# A minibinder for sea cucumber galectin-3-binding protein B

The binder covers a surface of strands, loops and a C-terminal helical stretch on galectin-3-binding protein B from Holothuria leucospilota. The target sequence may represent one domain of the protein. The binder has 63 residues, arranged as two helices joined by a loop.

Target: MTVEDVRLTDGFSNSSASGRVEVLFNREWGTVCNQGWDLVDANVVCRQLGYPAAIVTYRNSLFGEGSGLIWLTNVNCNGNELSLSECQHTKFAQPSCSHQQDVGVLCGGKNLLALPSIRASFLKVF

Starting binder: NELEKLFKEFKKEMQKDNHLVDVPGPSKETKKEVREKHSRIIAEYEKKLEELLKKLEEEKKKQ

Predicted structure:
Amino acid sequence: MTVEDVRLTDGFSNSSASGRVEVLFNREWGTVCNQGWDLVDANVVCRQLGYPAAIVTYRNSLFGEGSGLIWLTNVNCNGNELSLSECQHTKFAQPSCSHQQDVGVLCGGKNLLALPSIRASFLKVF
Amino acid sequence: NELEKLFKEFKKEMQKDNHLVDVPGPSKETKKEVREKHSRIIAEYEKKLEELLKKLEEEKKKQ
């Protein structure tokens, strides 16, 4: 069984490249538990979504607690994967996970791909 | 390199208070405070970046 899609939900109001990491599995969106989660894993998510990297990741529901199932725990990416589905992980979050442990991310890079409000302001001035 | 320095400082600022929410069970109030602070840091970076890009474009026209 594989992750079908990834999205970011409820991020910073001034950045569309941020939010709680949610994964589509078995046609249902669910969340990712913070066990084993680090910036390497966040980088894979951000690159899968078309951003250069993760700027920061949050391990304890900074962007609010999701609903539904917690699909993944113990995500352990090597760093060169093209998608989260290629990383090692455990499905069906264990009883020790709750939505208080939902991970989130801010994606981007120095070239402004993650900060579209800057690009809009820049274009209006020029 | 000015852009790299600005981005490096931005990343440093974004990670500075991460430990406050990296512990198990941070309060809703602590999470709100970190969200608001990090949103302000993003806005400050966007402003500095816009100024830098305008400066670099003006320097390019002089060449």

All structures and binding effects here are computed, not measured, and may be mistaken. Each design adds substitutions to the current lead, initially the starting binder, and is compared with it.

## p.Leu3Asn/p.Arg35Lys/p.Ala43Glu/p.Glu46Asn

Predicted affinity is far lower. In the current lead, Leu3 rests on target Lys110, while Arg35 lies against target Phe12 and Leu62 and hydrogen-bonds to the latter's backbone. Binder Ala43 and Glu46 only graze the surface. The variant cannot be placed reliably, so the cause stays open.

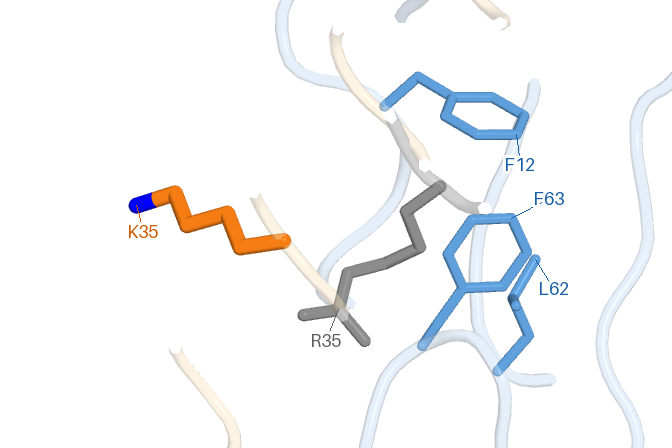
p.Arg35Lys overlaid on the earlier pose near target Phe12, Leu62 and Phe63, with the old side chain gray, the new one orange and target residues blue. Only one of the repeated predictions is pictured each time, with dashes for its possible hydrogen bonds; the discussion ignores those that don't recur across predictions.

## p.Phe7Glu/p.Ser39Ala

This pair is predicted to diminish binding. In the first helix, Phe7 covers target Ile55, Gly109 and Lys110, whereas glutamate finds no lasting partner. In the second, Ala39 lacks serine's hydroxyl, and the hydrogen bonds to target Asn14 disappear. Either loss could contribute.

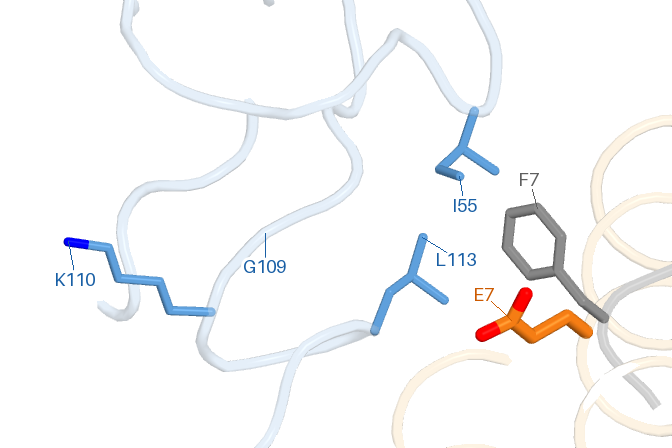
p.Phe7Glu beside target Ile55, Gly109 and Lys110.

## p.Phe10Val/p.Pro26Gln/p.Lys31Ser/p.Glu46Leu

Computed binding goes down sharply. The binder shifts and loses the contacts of Phe10 with target Ile55, loop residue Pro26 with target Asn60, and Lys31 with target Ser61 and Leu62. Valine and serine are probably too short to reach, and the binder's new Leu46 offers only glancing contact.

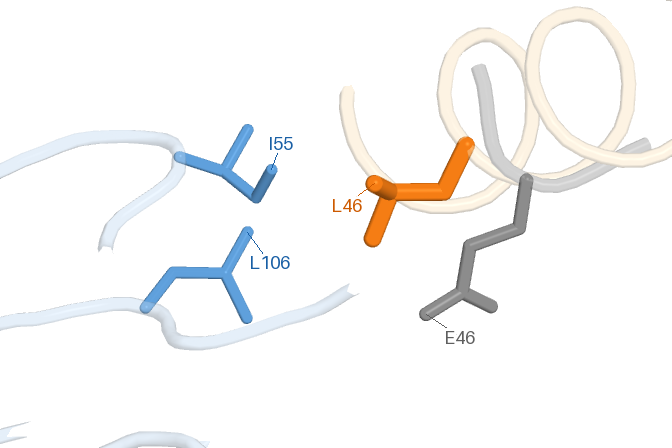
p.Glu46Leu near target Ile55 and Leu106, with the old binder overlaid on the new pose.

## p.Phe10His/p.Ser39His

The design is predicted to bind much worse. Binder His10, more polar than phenylalanine, does not hold on to target Ile55. His39 brushes several target residues without reproducing serine's hydrogen bonds to Asn14. The binder moves, and its Phe7 leaves target Gly109 and Lys110.

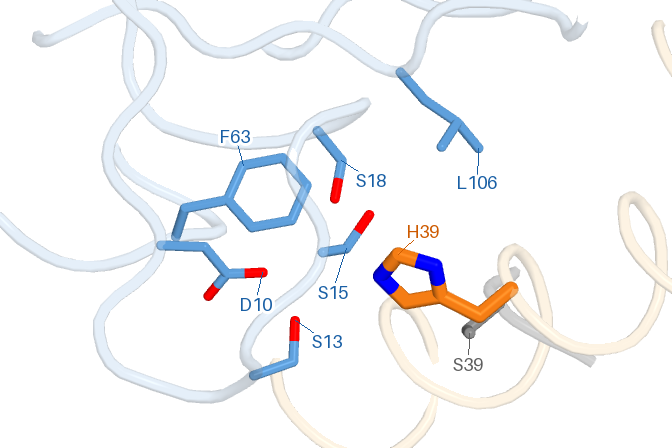
p.Ser39His near target Asp10, Ser13, Ser15 and Phe63, with the old binder overlaid on the new pose.

## p.Glu46Lys/p.Leu49Lys

Predicted affinity is essentially unchanged, and the current lead stays. Binder Lys46 gains a hydrogen bond to the backbone of target Asn14, while Lys49, like leucine, only skims target Leu112. A shift in pose breaks the salt bridge from binder Glu4 to target Lys110, perhaps offsetting the gain.

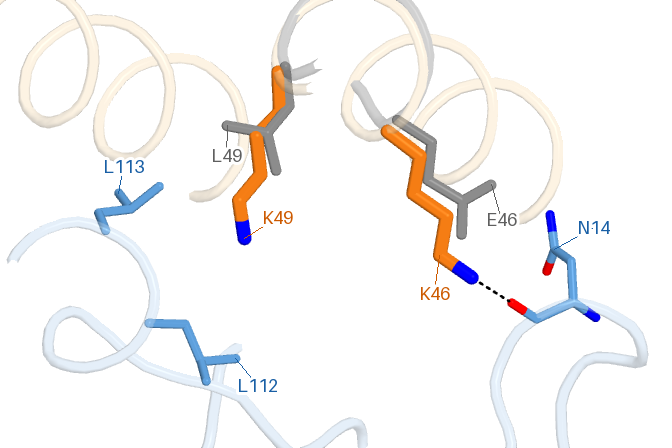
p.Glu46Lys/p.Leu49Lys near target Asn14 and Leu112, with the old binder overlaid on the new pose.

## p.Phe7Asp/p.Lys31His

These substitutions are predicted to diminish binding greatly. Like glutamate, aspartate at binder position 7 makes no stable contact, suggesting that an acid cannot replace the ring. In a shifted pose, His31 still meets target Leu62 but trades lysine's hydrogen bonds with target Ser61 for one to the Asn60 backbone.

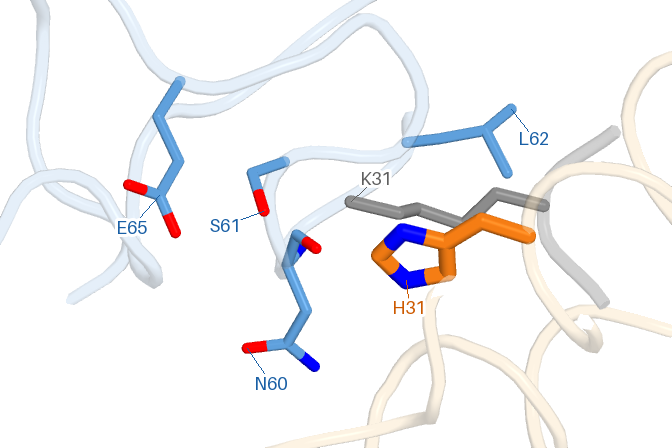
p.Lys31His beside target Asn60, Ser61 and Leu62.

## p.Glu4Trp/p.Arg35Val

Computed binding goes down steeply. The binder repositions, with Trp4 against target Val125 instead of glutamate's salt bridge to Lys110. Binder Val35 keeps the contacts with target Phe12 and Leu62 but cannot donate arginine's hydrogen bond. The added nonpolar contact apparently does not compensate.

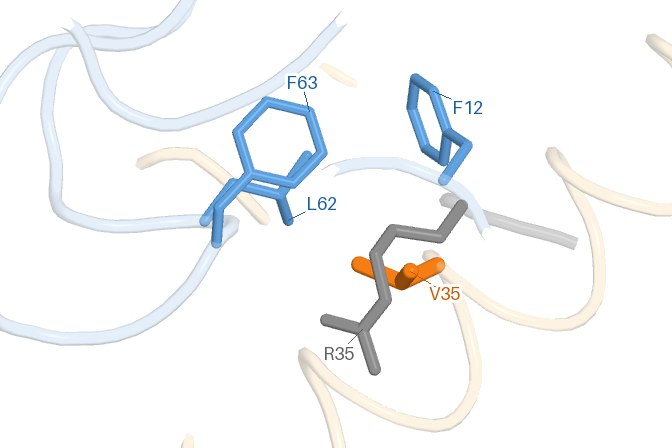
p.Arg35Val beside target Phe12, Leu62 and Phe63.

## p.His38Phe/p.Ala43Leu

Predicted affinity is lower. Binder Phe38 lies against target Phe12, Tyr58 and Leu62, but has no ring nitrogen to maintain histidine's hydrogen bond with Tyr58. Leu43 reaches target Asn14 as the pose shifts, and binder Ser39 loses a hydrogen bond there. Polar pairing may matter more here than extra packing.

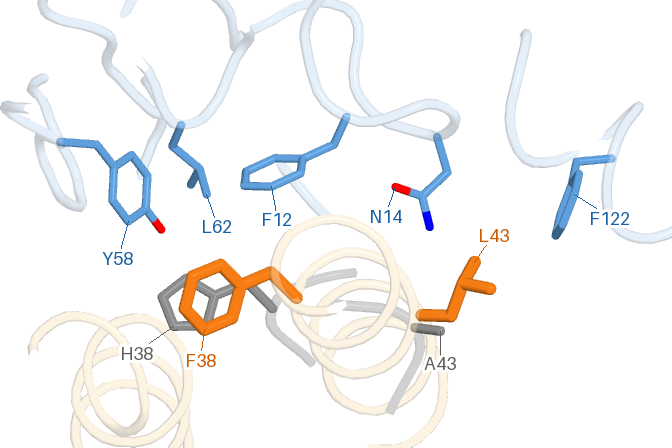
p.His38Phe/p.Ala43Leu near target Phe12, Asn14, Tyr58 and Leu62.

## p.Ile42Arg/p.Leu53Met

The variant is predicted to bind worse. Binder Ile42 touches target Phe12 and Leu106, whereas arginine keeps only Leu106 and brings charge to a nonpolar spot, a possible cost. As the binder shifts, Met53 exchanges leucine's contact with target Phe122 for Leu112, Leu115 and Ile118.

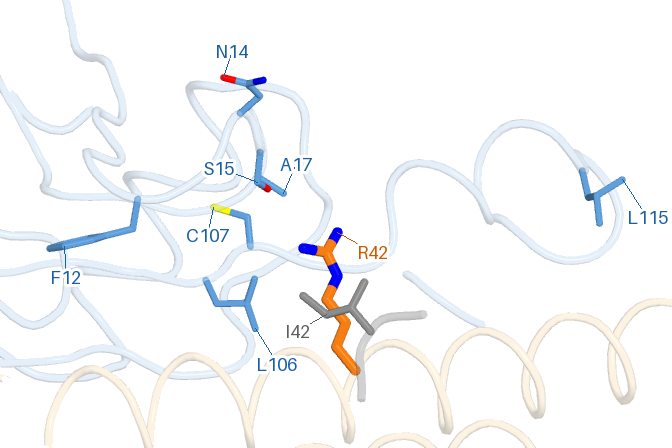
p.Ile42Arg near target Phe12 and Leu106.

## p.Phe10Leu/p.Asp22Glu/p.Ser39Arg/p.Tyr45Arg

Computed binding goes down by a wide margin. The substitutions affect the binder's Phe10 on target Ile55, its Asp22 salt bridge to target Arg59, its Ser39 bonds to target Asn14, and the peripheral Tyr45. No trustworthy pose emerges, so contacts cannot explain the drop.

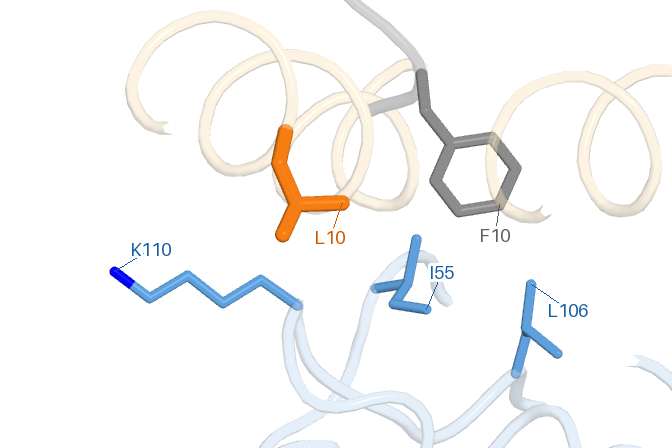
p.Phe10Leu overlaid on the earlier pose near target Ile55, Leu106 and Lys110.

## p.Glu46Asp/p.Leu53Ile

This pair is predicted to boost binding and becomes the current lead. Binder Asp46 makes no persistent contact where glutamate had only faint ones, and Ile53 sits on target Ile118 instead of Phe122. The pose shifts: binder Phe7 leaves target Gly109 and Lys110 and gains Val125 and Phe126, while Glu4 loses its bridge to Lys110. The ring's more hydrophobic surroundings may explain the gain, though neither substitution is tested alone.

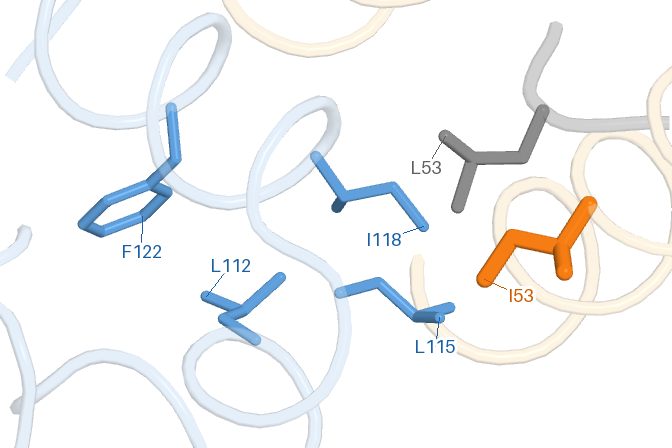
p.Leu53Ile near target Leu112, Leu115, Ile118 and Phe122.

## p.Met14Leu/p.Asn18Leu/p.Asp22Asn/p.Arg35Lys

Predicted affinity is higher, and this design takes over as the current lead. Binder Leu14 settles on target Val56, which methionine only brushed, and Leu18 adds Val56 to asparagine's contact with target Tyr58. Binder Asn22 keeps the backbone link to target Asn60, packs against Tyr58 and Arg59, and hydrogen-bonds to the Thr57 and Arg59 backbone. Its amide can donate such bonds, unlike aspartate's carboxylate.

Binder Lys35 gives up arginine's hydrogen bond but adds target Phe63 to its contacts with Phe12 and Leu62. The same substitution appears in the first design, so its effect cannot be read from either group's outcome.

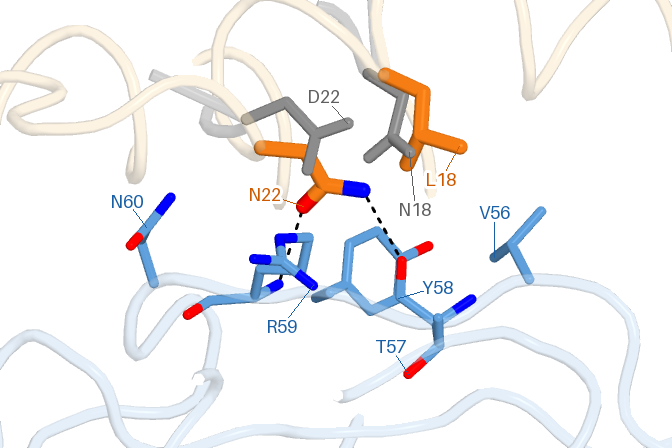
p.Asp22Asn and p.Asn18Leu along target Val56 to Asn60.

## p.Phe7Trp/p.Leu18Arg/p.Val21Asn/p.Pro26Gln

The design is predicted to bind far worse. The pose changes, and the bulkier Trp7 keeps target Phe126 but leaves Ile118, Ser121, Phe122 and Val125 for Ile55 and Gly108. Binder Arg18 loses target Val56 and Tyr58, Asn21 turns from target Leu62 toward Tyr58 and Arg59, and Gln26 scarcely reaches target Asn60. Loosened packing in several places is a plausible cause.

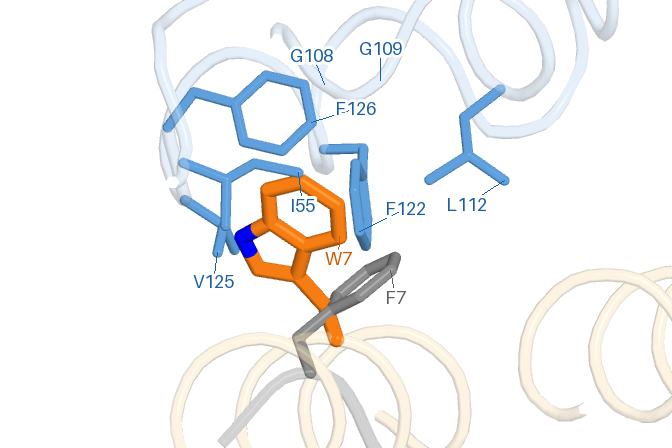
p.Phe7Trp among target Ile55, Gly108, Phe122, Val125 and Phe126.

## p.Phe7Tyr/p.Asn22Glu

Computed binding goes down. Binder Tyr7 retains target Phe122 and Phe126 but swaps Ile118, Ser121 and Val125 for Ile55 and Leu112, and binder Glu4 loses its salt bridge to target Lys124. Glu22 keeps only the backbone link to target Asn60, consistent with a need for asparagine's donor group.

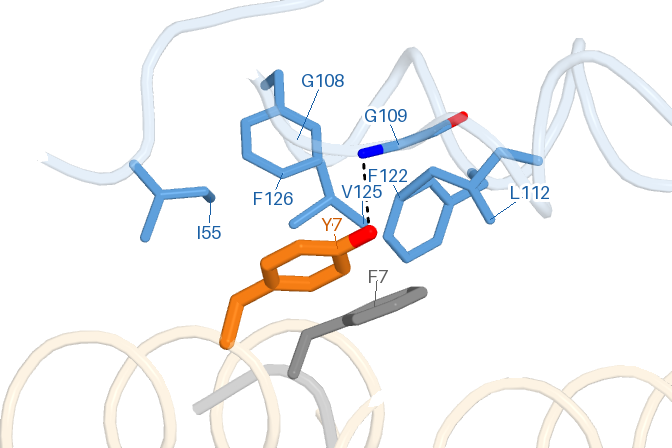
p.Phe7Tyr among target Ile55, Leu112, Phe122 and Phe126.

## p.Asn22Gly/p.Lys31Glu

Predicted affinity is much lower. Glycine removes the amide that bonds to the backbone of target Thr57 and Arg59. Binder Glu31 hydrogen-bonds to target Asn60 but loses lysine's hold on Ser61 and Leu62. Binder Val21 and Pro26 also lose packing, suggesting a looser grip on this target loop.

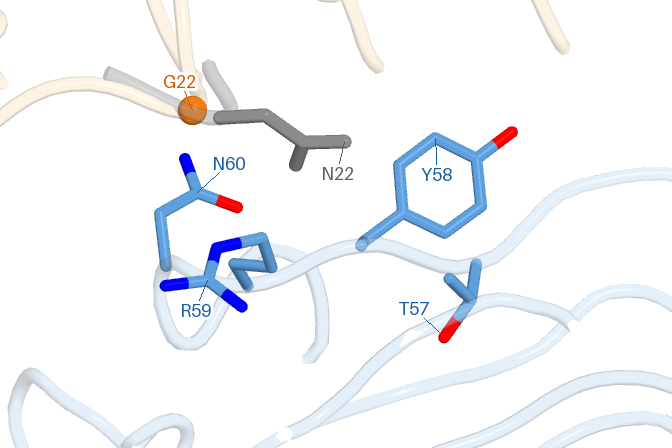
p.Asn22Gly beside target Thr57 to Asn60.

## p.Leu14Trp/p.His38Tyr

Together these are predicted to diminish binding severely. Binder Trp14 extends beyond target Val56 to Phe12 and Leu106, but Tyr38 keeps only Phe12, losing both packing and the hydrogen bond with target Tyr58. Binder Ser39 also loses a bond to target Asn14. The larger rings may crowd the interface.

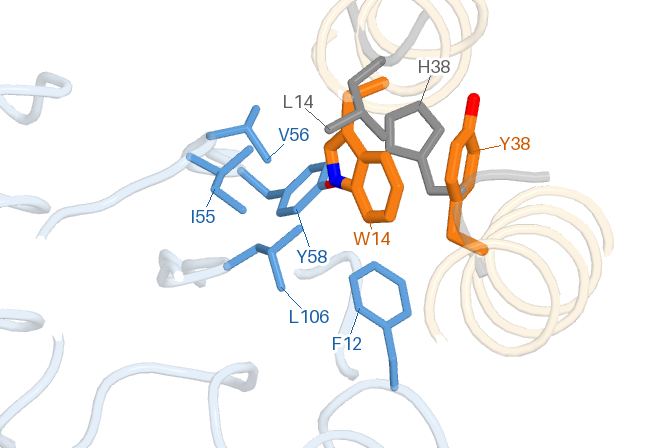
p.Leu14Trp/p.His38Tyr near target Phe12, Val56, Tyr58 and Leu106.

## p.Val34Lys/p.Ile42Leu

Computed binding goes down drastically. In the current lead, Val34 contacts target Leu62, and Ile42 contacts target Phe12 and Leu106. Added charge or altered branching could disturb these nonpolar contacts, but without a dependable pose this remains conjecture.

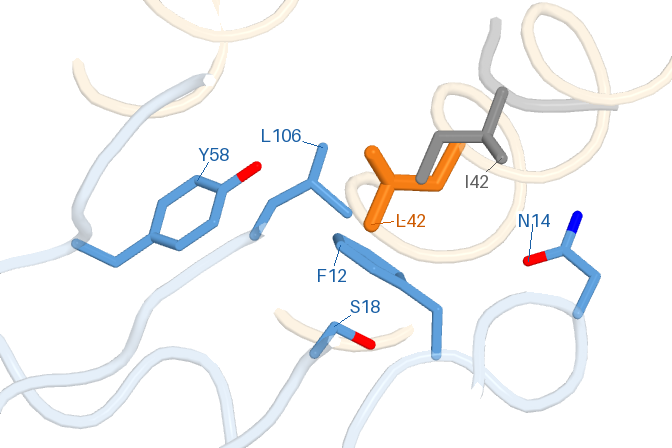
p.Ile42Leu overlaid on the earlier pose near target Phe12, Tyr58 and Leu106.

## p.Leu18Gln/p.Lys31His

The variant is predicted to bind much worse. Polar Gln18 only skims target Val56 and Tyr58, where leucine packs, and binder Asn22 also loses its packing on Tyr58. Binder His31 keeps target Asn60 and Leu62 but again misses Ser61, perhaps because it is shorter than lysine.

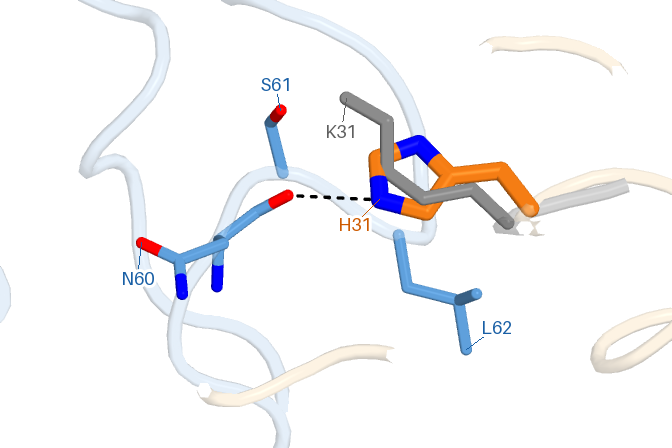
p.Lys31His beside target Asn60, Ser61 and Leu62.

## What the predictions favor

The best design carries p.Met14Leu/p.Asn18Leu/p.Asp22Asn/p.Arg35Lys/p.Glu46Asp/p.Leu53Ile. Its predicted affinity is far higher than the starting binder's, and its interface is modelled with confidence.

Final binder: NELEKLFKEFKKELQKDLHLVNVPGPSKETKKEVKEKHSRIIAEYDKKLEELIKKLEEEKKKQ

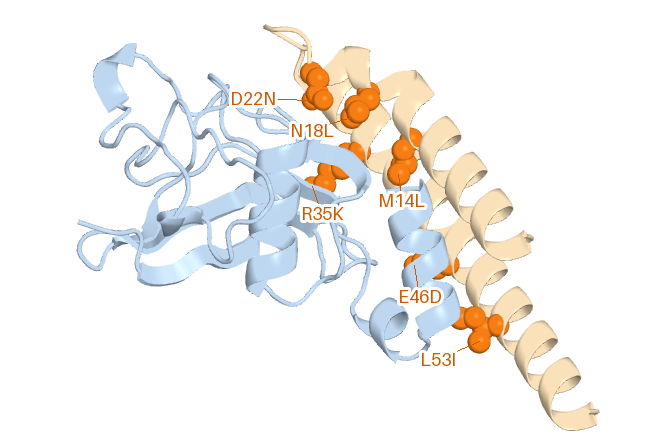
The final complex, with the target pale blue, the binder pale orange and side chains that differ from the start as orange spheres.

Because substitutions come in groups, preferences at single positions are inferences. On the target's hydrophobic patches, the predictions favor closely fitting nonpolar side chains. Binder Phe7 lies against target Ile118, Phe122, Val125 and Phe126, and Phe10 against Ile55 and Phe126. Binder Leu14 and Leu18 cover target Val56, with Leu18 also reaching Tyr58. Val21 and Val34 meet target Leu62, Ile42 meets target Phe12 and Leu106, and Ile53 meets target Ile118.

Around these patches, the predictions favor well-placed polar groups: binder Asn22 for the target's Thr57 and Arg59 backbone, Lys31 for target Asn60 and Ser61, His38 for target Tyr58, and a small Ser39 for target Asn14. Binder Lys35 lays its long side chain across target Phe12, Leu62 and Phe63, and Glu4 pairs with target Lys124.

The changes to avoid are acids or larger rings at binder position 7, smaller residues at 10, polar or charged residues at 18, 34 and 42, and replacements that break the hydrogen bonds at 22, 31, 38 and 39. Even conservative swaps deserve caution, and extra bulk does not reliably raise predicted affinity.